Q: The target is a RimJ/RimL family protein N-acetyltransferase from Rhodobacterales, possibly just one domain of it: MTQEISVIDFRALTEKQFAALRTLKVSDRQEVLGKSFLESIEDWESEPKDRVLGLCFVIEEMPVGLTLFRKHSPPLDHKVSIHGLKIAIPWQGRGYGHQAFLLAFRYLKSEWPEARILTLAVDAENSPAIAIYRAIGMSDSGPAFEGPNGKEHHMEMRLEN

The starting design is an 83-residue minibinder: SEEELKDELFEEVLKKIREKLSEDDKEKLEKLIKKYGKGIKNVFDEKFDEIVKDGKLDEEEFEKAVEILATIFEYYKGFGDPA

Backbone model:
Amino acid sequence: MTQEISVIDFRALTEKQFAALRTLKVSDRQEVLGKSFLESIEDWESEPKDRVLGLCFVIEEMPVGLTLFRKHSPPLDHKVSIHGLKIAIPWQGRGYGHQAFLLAFRYLKSEWPEARILTLAVDAENSPAIAIYRAIGMSDSGPAFEGPNGKEHHMEMRLEN
Amino acid sequence: SEEELKDELFEEVLKKIREKLSEDDKEKLEKLIKKYGKGIKNVFDEKFDEIVKDGKLDEEEFEKAVEILATIFEYYKGFGDPA
């Protein structure tokens, strides 16, 4: 039986919850491929709050993960990108990543109803992640990029369906 | 030459994007160009044949070019963490 996961906007976290979020860890390899929890929080702190959404995933009010959304600039201001989706080590391997994505997706649609397209970049070699994104409704769009860990694909999906 | 057409398209598209930005966003854009300009141009040029299908650049193809270059800029503006 999977414990219920929910989402709290960073702006609504208690001080205790935010402090706990700062202590969360992913593996050293995961930090190399993505970012640490602290680095993702710093990204949110560095941007105007009307341009970046910070979302904390919780189980029984305890933080277990985060993700960020970033609003694009004109002429792409109808698009948002998702970044740094991660679940802390004790909670990994239990299906929470997929649930977190769906919660984040619902929150995004409620908070930024003007957003029409969700985008992300993913390592071209990450076939498991690409398969998940395709199953959710994302498809390759736009150019491929050379990222720090190899080539990356740009994927998008429409939010208004 | 083809190289000159690519450079001209890039510059016209860049001009269009700049027109839409705040002064703060323009400054951020110029920093990105200084830091990643070769990479940005190379990715844009790889899309040239997709953008200019009929050997001519109509309004629809120009708007697609604007979208593509803006997408490239958003990638380099991002937090640098793939999903």
């Amino acid at each position: 039986m999977t414990q219920e996961i929910s989402v709290i906007d960073f702006r609504a976290l208690t001080e205790k919850q935010f402090a706990a979020l700062r202590t969360l860890k992913v593996s050293d390899r995961q930090e190399v491929l993505g970012k640490s929890f602290l680095e993702s929080i710093e990204d949110w702190e560095s941007e105007p709050k009307d341009r970046v959404l910070g979302l904390c995933f919780v189980i029984e009010e305890m933080p277990v993960g985060l993700t960020l959304f970033r609003k694009h600039s004109p002429p792409l201001d109808h698009k948002v990108s998702i970044h740094g989706l991660k679940i802390a080590i004790p909670w990994q391997g239990r299906g929470y990543g997929h649930q977190a994505f769906l919660l984040a997706f619902r929150y995004l649609k409620s908070e930024w109803p003007e957003a029409r397209i969700l985008t992300l970049a993913v390592d071209a070699e990450n076939s498991p992640a690409i398969a998940i994104y395709r199953a959710i409704g994302m498809s390759d769009s736009g150019p491929a990029f050379e990222g720090p860990n190899g080539k990356e694909h740009h994927m998008e999906m429409r939010l208004e369906n | 030459s083809e190289e000159e057409l690519k450079d001209e398209l890039f510059e016209e598209v860049l001009k269009k994007i700049r027109e839409k930005l705040s002064e703060d966003d323009k400054e951020k854009l110029e920093k990105l160009i200084k830091k990643y300009g070769k990479g940005i141009k190379n990715v844009f040029d790889e899309k040239f044949d997709e953008i200019v299908k009929d050997g001519k650049l109509d309004e629809e193809e120009f708007e697609k070019a604007v979208e593509i270059l803006a997408t490239i800029f958003e990638y380099y503006k991002g937090f640098g963490d793939p999903a």

Where do they meet?

A: The binder's third helix lies against target strands bearing Arg70, Lys79, Ala121, Glu152 and His154, between two target loops, one carrying His72 to Leu76 and the other Pro143 and Phe145. Its second helix also meets the latter loop, and its tail reaches target His83 and Ala121. All structures and binding effects here are computed, judged from a predicted interface rather than measured.

Q: The first round is p.Thr71Ser. What happens to the binder when this third-helix threonine, which rests against target His154, changes?

A: Predicted affinity is much lower. Serine only grazes target Leu76, Lys79 and Phe145. Binder Ala83 gains contact with target Ile82, but binder Glu67 loses its salt bridge to Lys79 and binder Ile72 leaves Pro143. The missing methyl group may help seat the helix. The starting design remains the current lead.

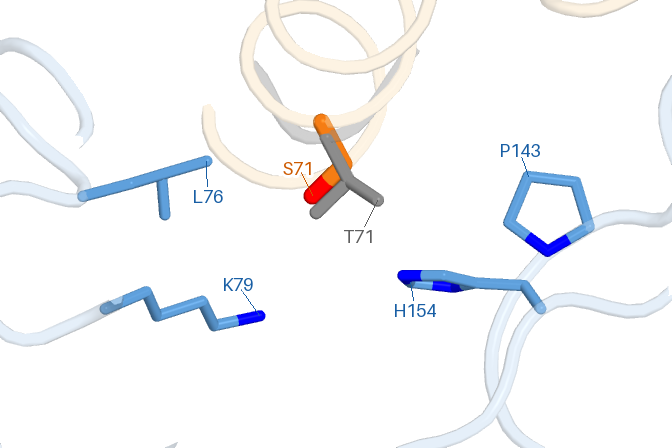
Binder p.Thr71Ser near target Leu76, Lys79, Pro143 and His154, with the old side chain gray, the new one orange and target residues blue. Dashes in these pictures mark polar contacts in a single prediction; the text follows the consensus of the predictions, so the two can differ.

Q: In the same helix, Glu74 forms a salt bridge and a backbone hydrogen bond with target Arg70, touches His72 and hydrogen-bonds to the Ser73 backbone. What about p.Glu74Asp?

A: It is a far poorer predicted binder and is dropped. The complex cannot be modelled reliably. Aspartate keeps the charge but is one carbon shorter, so it may be unable to reach both the arginine and the loop.

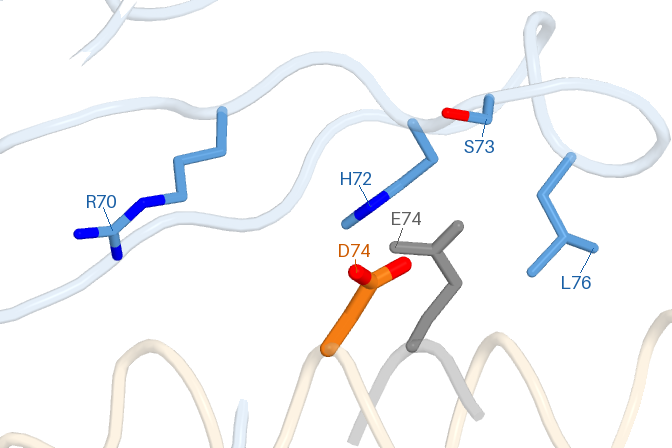
Binder p.Glu74Asp with target Arg70, His72, Ser73 and Leu76.

Q: Binder Tyr75 contacts target Ala121, Phe145 and Glu152, and hydrogen-bonds to that glutamate. How does p.Tyr75Ala fare?

A: Predicted binding is much weaker, so tyrosine stays. The variant's placement is uncertain, but losing both ring and hydroxyl probably leaves a gap in the middle of the interface.

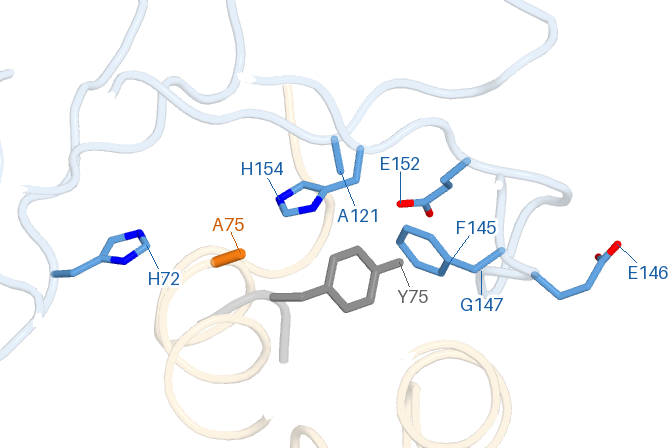
Binder p.Tyr75Ala with target residues including Ala121, Phe145 and Glu152.

Q: At the end of that helix, Lys77 hydrogen-bonds to target Ser73. What does p.Lys77Tyr do?

A: The predicted effect is strongly negative, and lysine is kept. No dependable binding arrangement emerges. A rigid ring may be unable to reach the serine as the flexible lysine does.

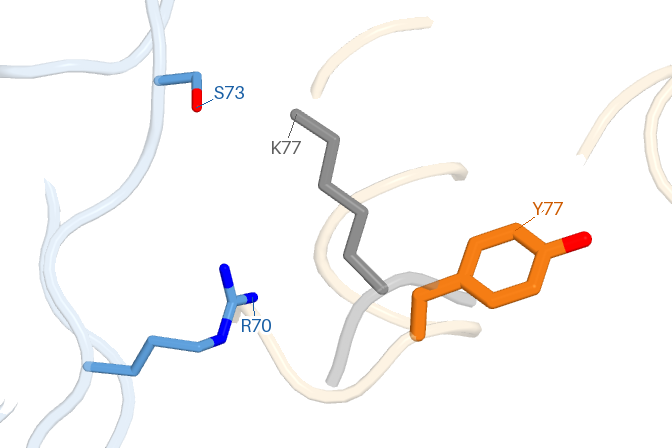
Binder p.Lys77Tyr, laid onto the earlier design's pose, with target Arg70 and Ser73.

Q: And p.Tyr75Glu, replacing the binder ring that meets target Ala121, Phe145 and Glu152?

A: It is predicted to be highly deleterious and is discarded. Again the placement is uncertain. Glutamate could repel target Glu152, but since alanine also fares badly, the loss of the tyrosine itself is the simpler explanation.

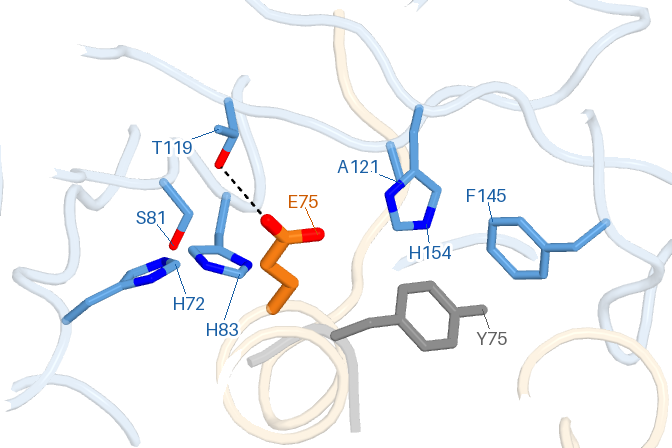
Binder p.Tyr75Glu with target residues including His83, Ala121, Phe145 and His154.

Q: Asp25, in the binder's second helix, only brushes target Ser73. What comes of p.Asp25Gln?

A: Predicted affinity is lower, so aspartate stays. Glutamine lightly touches target Ser73 and Pro74, and the binder shifts. Its Tyr75 gains target His154 and its Phe79 gains Gly147 and Pro148, but its Val43 and Lys47 leave Pro143, and the salt bridge to target Lys79 breaks. Those losses may matter more than anything local.

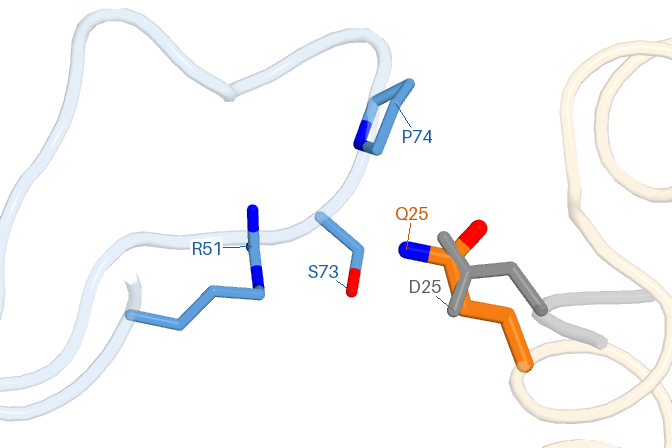
Binder p.Asp25Gln with target Arg51, Ser73 and Pro74.

Q: What about p.Glu74Thr, at the binder glutamate that links target Arg70 to the His72 and Ser73 loop?

A: Predicted binding is far weaker, and the substitution is dropped. There is no trustworthy structure to inspect, but threonine is short and uncharged, so it cannot supply the salt bridge.

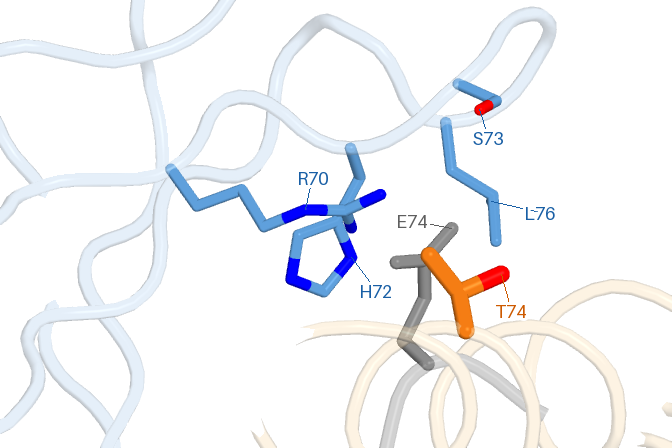
Binder p.Glu74Thr with target Arg70, His72, Ser73 and Leu76.

Q: Histidine is larger and can hydrogen-bond. How does p.Glu74His do against those same target residues?

A: It is a much poorer predicted binder, so the current lead is unchanged. Its position on the target is unresolved. With aspartate and threonine, this suggests that the site needs reach and negative charge together.

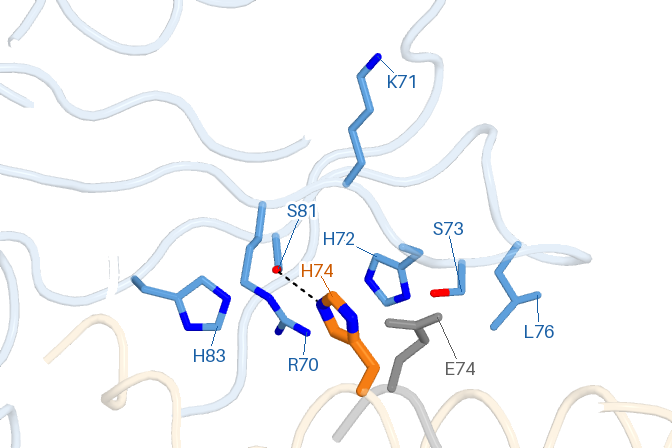
Binder p.Glu74His with target residues including Arg70, His72 and Ser73.

Q: Earlier in the third helix, Glu67 forms a salt bridge with target Lys79. What is the effect of p.Glu67Asp?

A: Predicted affinity is higher, and this becomes the current lead. Aspartate keeps the salt bridge while the binder shifts. Its Tyr36 gains target Phe145 and Pro148, and its Glu46 gains Pro143, while its Ala70 leaves Pro75 and Leu76 and its Thr71 leaves His154. The shorter link may settle the second helix more closely against the Phe145 loop.

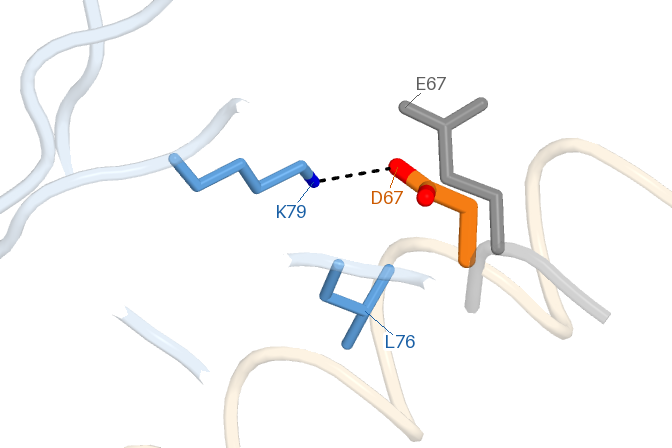
Binder p.Glu67Asp with target Leu76 and Lys79.

Q: Then p.Asp67Met replaces that new partner of target Lys79. What follows?

A: The predicted effect is negative, so Asp67 is carried forward. Methionine lies against target Pro75 and Leu76 instead, and the binder moves. Its Ala70 regains those two residues and its Lys28 pairs with target Glu47, but the new Tyr36 and Glu46 contacts vanish. These gains apparently do not repay the lost salt bridge and loop contacts.

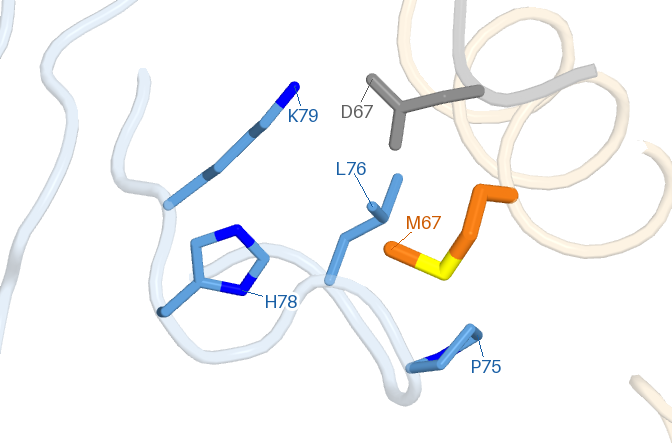
Binder p.Asp67Met with target Pro75, Leu76, His78 and Lys79.

Q: In the current lead, Glu74 still pairs with target Arg70, touches His72, Ser73 and Leu76, and hydrogen-bonds to Ser73. What about p.Glu74Ser?

A: Predicted binding is much weaker, and glutamate stays. The complex again cannot be placed with any certainty. Serine has neither the length nor the charge, which fits the other substitutions here.

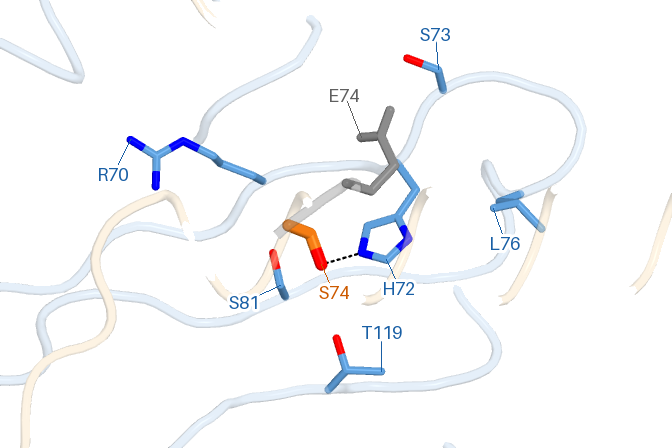
Binder p.Glu74Ser with target residues including Arg70, His72, Ser73 and Leu76.

Q: Val43, in the binder's second helix, sits against target Pro143 and Phe145. How does p.Val43Arg turn out?

A: It is predicted to be strongly deleterious and is not kept. No reliable arrangement is found. A long, charged side chain may be hard to accommodate against these nonpolar rings.

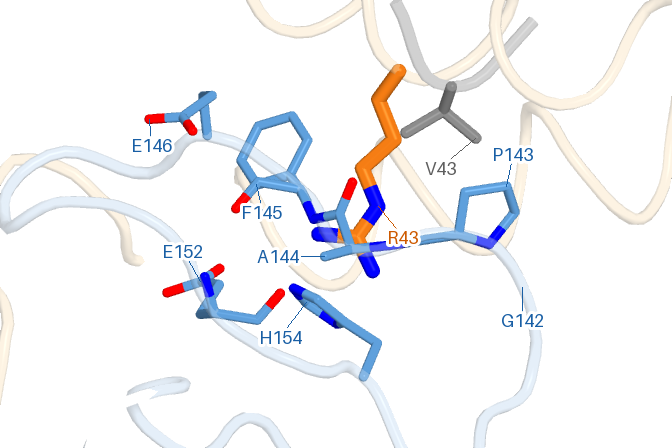
Binder p.Val43Arg, laid onto the earlier design's pose, with target residues including Pro143 and Phe145.

Q: And p.Val43Gln, at the same contact with target Pro143 and Phe145?

A: It is predicted to be about neutral, so the current lead keeps valine. Glutamine only skims target Phe145 and Glu146. The binder shifts and loses its Tyr36 and Glu46 contacts, but its Asp25 and Lys28 form salt bridges with target Arg51 and Glu47, and its Ala70 meets Pro75. These may compensate. Polarity alone therefore seems tolerable here, and arginine's problem is more likely its size or charge.

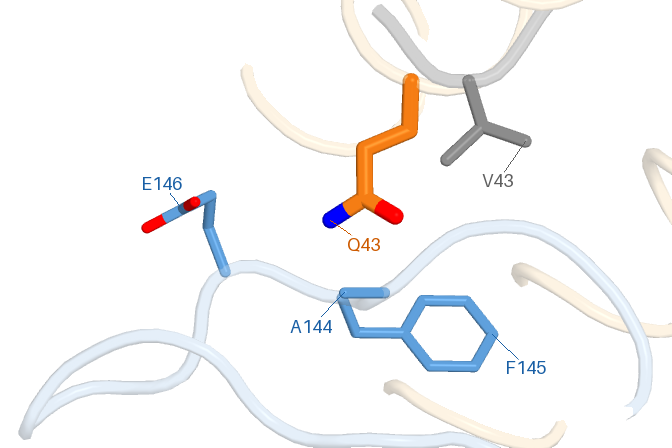
Binder p.Val43Gln, with the old binder laid onto the new pose, near target Ala144, Phe145 and Glu146.

Q: One helical turn along, binder Lys47 leans on target Pro143. What does p.Lys47Met do?

A: It is a better predicted binder and becomes the current lead, retaining Asp67. Methionine touches the same proline, so the contacts alone don't explain the gain. Plausibly, an uncharged chain of similar length suits the nonpolar ring better.

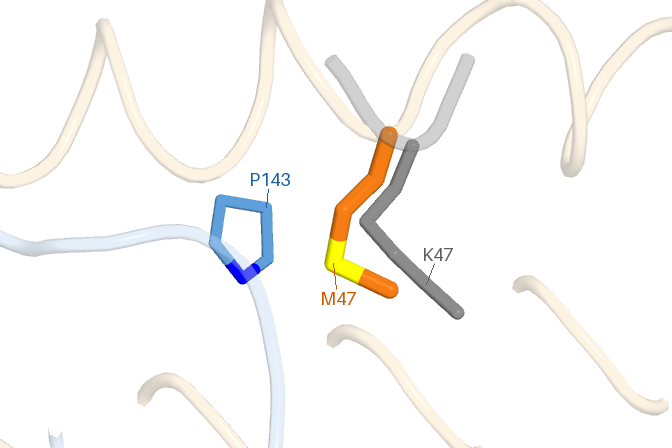
Binder p.Lys47Met with target Pro143.

Q: Lys20, in the binder's first helix, also rests on a proline, target Pro75. What about p.Lys20Glu?

A: Predicted affinity is essentially unchanged, and lysine stays. Glutamate keeps the proline contact, which suggests that it depends on the side chain's carbon stem rather than the sign of its charge.

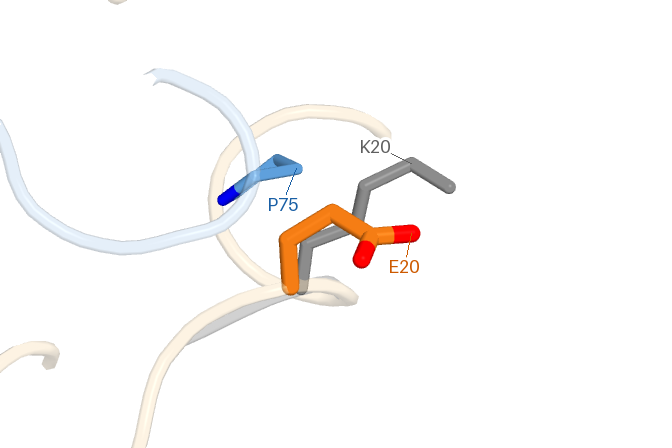
Binder p.Lys20Glu with target Pro75.

Q: Binder Lys77 now hydrogen-bonds to target Ser73 while lying near the positively charged Arg70. How does p.Lys77Tyr fare in this background?

A: Predicted binding is weaker, though the drop is smaller than before, and lysine is retained. Tyrosine makes only glancing contact with target Arg70 and lacks the Ser73 bond, while binder Ile68 gains target Gly142. The hydrogen bond may be worth more than relief from the like charge.

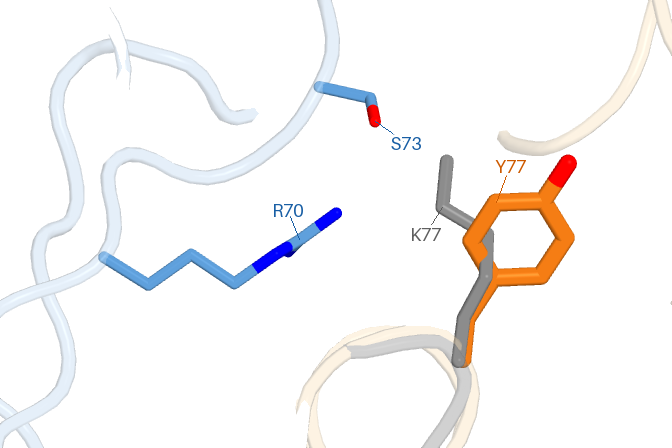
Binder p.Lys77Tyr with target Arg70 and Ser73.

Q: Which design is best overall?

A: The one carrying p.Lys47Met/p.Glu67Asp. Its predicted binding is far stronger than the starting design's, and its interface is modelled with confidence: SEEELKDELFEEVLKKIREKLSEDDKEKLEKLIKKYGKGIKNVFDEMFDEIVKDGKLDEEEFEKAVDILATIFEYYKGFGDPA

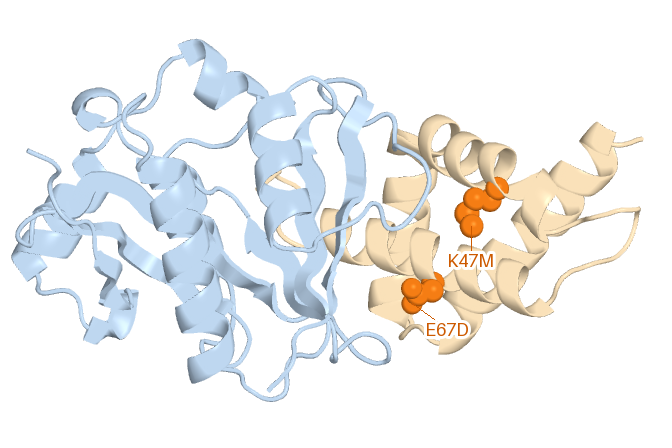
The whole final complex, with the target pale blue, the binder pale orange and the side chains that differ from the start as orange spheres.

Q: What does this target want from a binder?

A: The predictions favor a third helix anchored by Glu74, long and acidic enough to join target Arg70 to the Ser73 loop, and by the large aromatic Tyr75, which in the best design contacts target Ser81, His83, Leu120, Ala121 and His154. Around these, they favor a short acid at binder position 67 and threonine at 71, both bonding to target Lys79, and a flexible hydrogen-bond donor, lysine, at 77 for target Ser73.

On the second helix, they favor nonpolar Met47 against target Pro143, with binder Tyr36, Ile40 and Val43 around Phe145, although glutamine is tolerated at 43. Binder position 20 accepts either charge. The binder's tail, notably Phe79, Asp81 and Ala83, makes extensive contacts, but no substitution tests it.

The predictions argue against shortening or neutralizing binder Glu74, removing the Tyr75 ring, trimming Thr71 to serine, or placing glutamine at 25, arginine at 43, methionine at 67 or tyrosine at 77.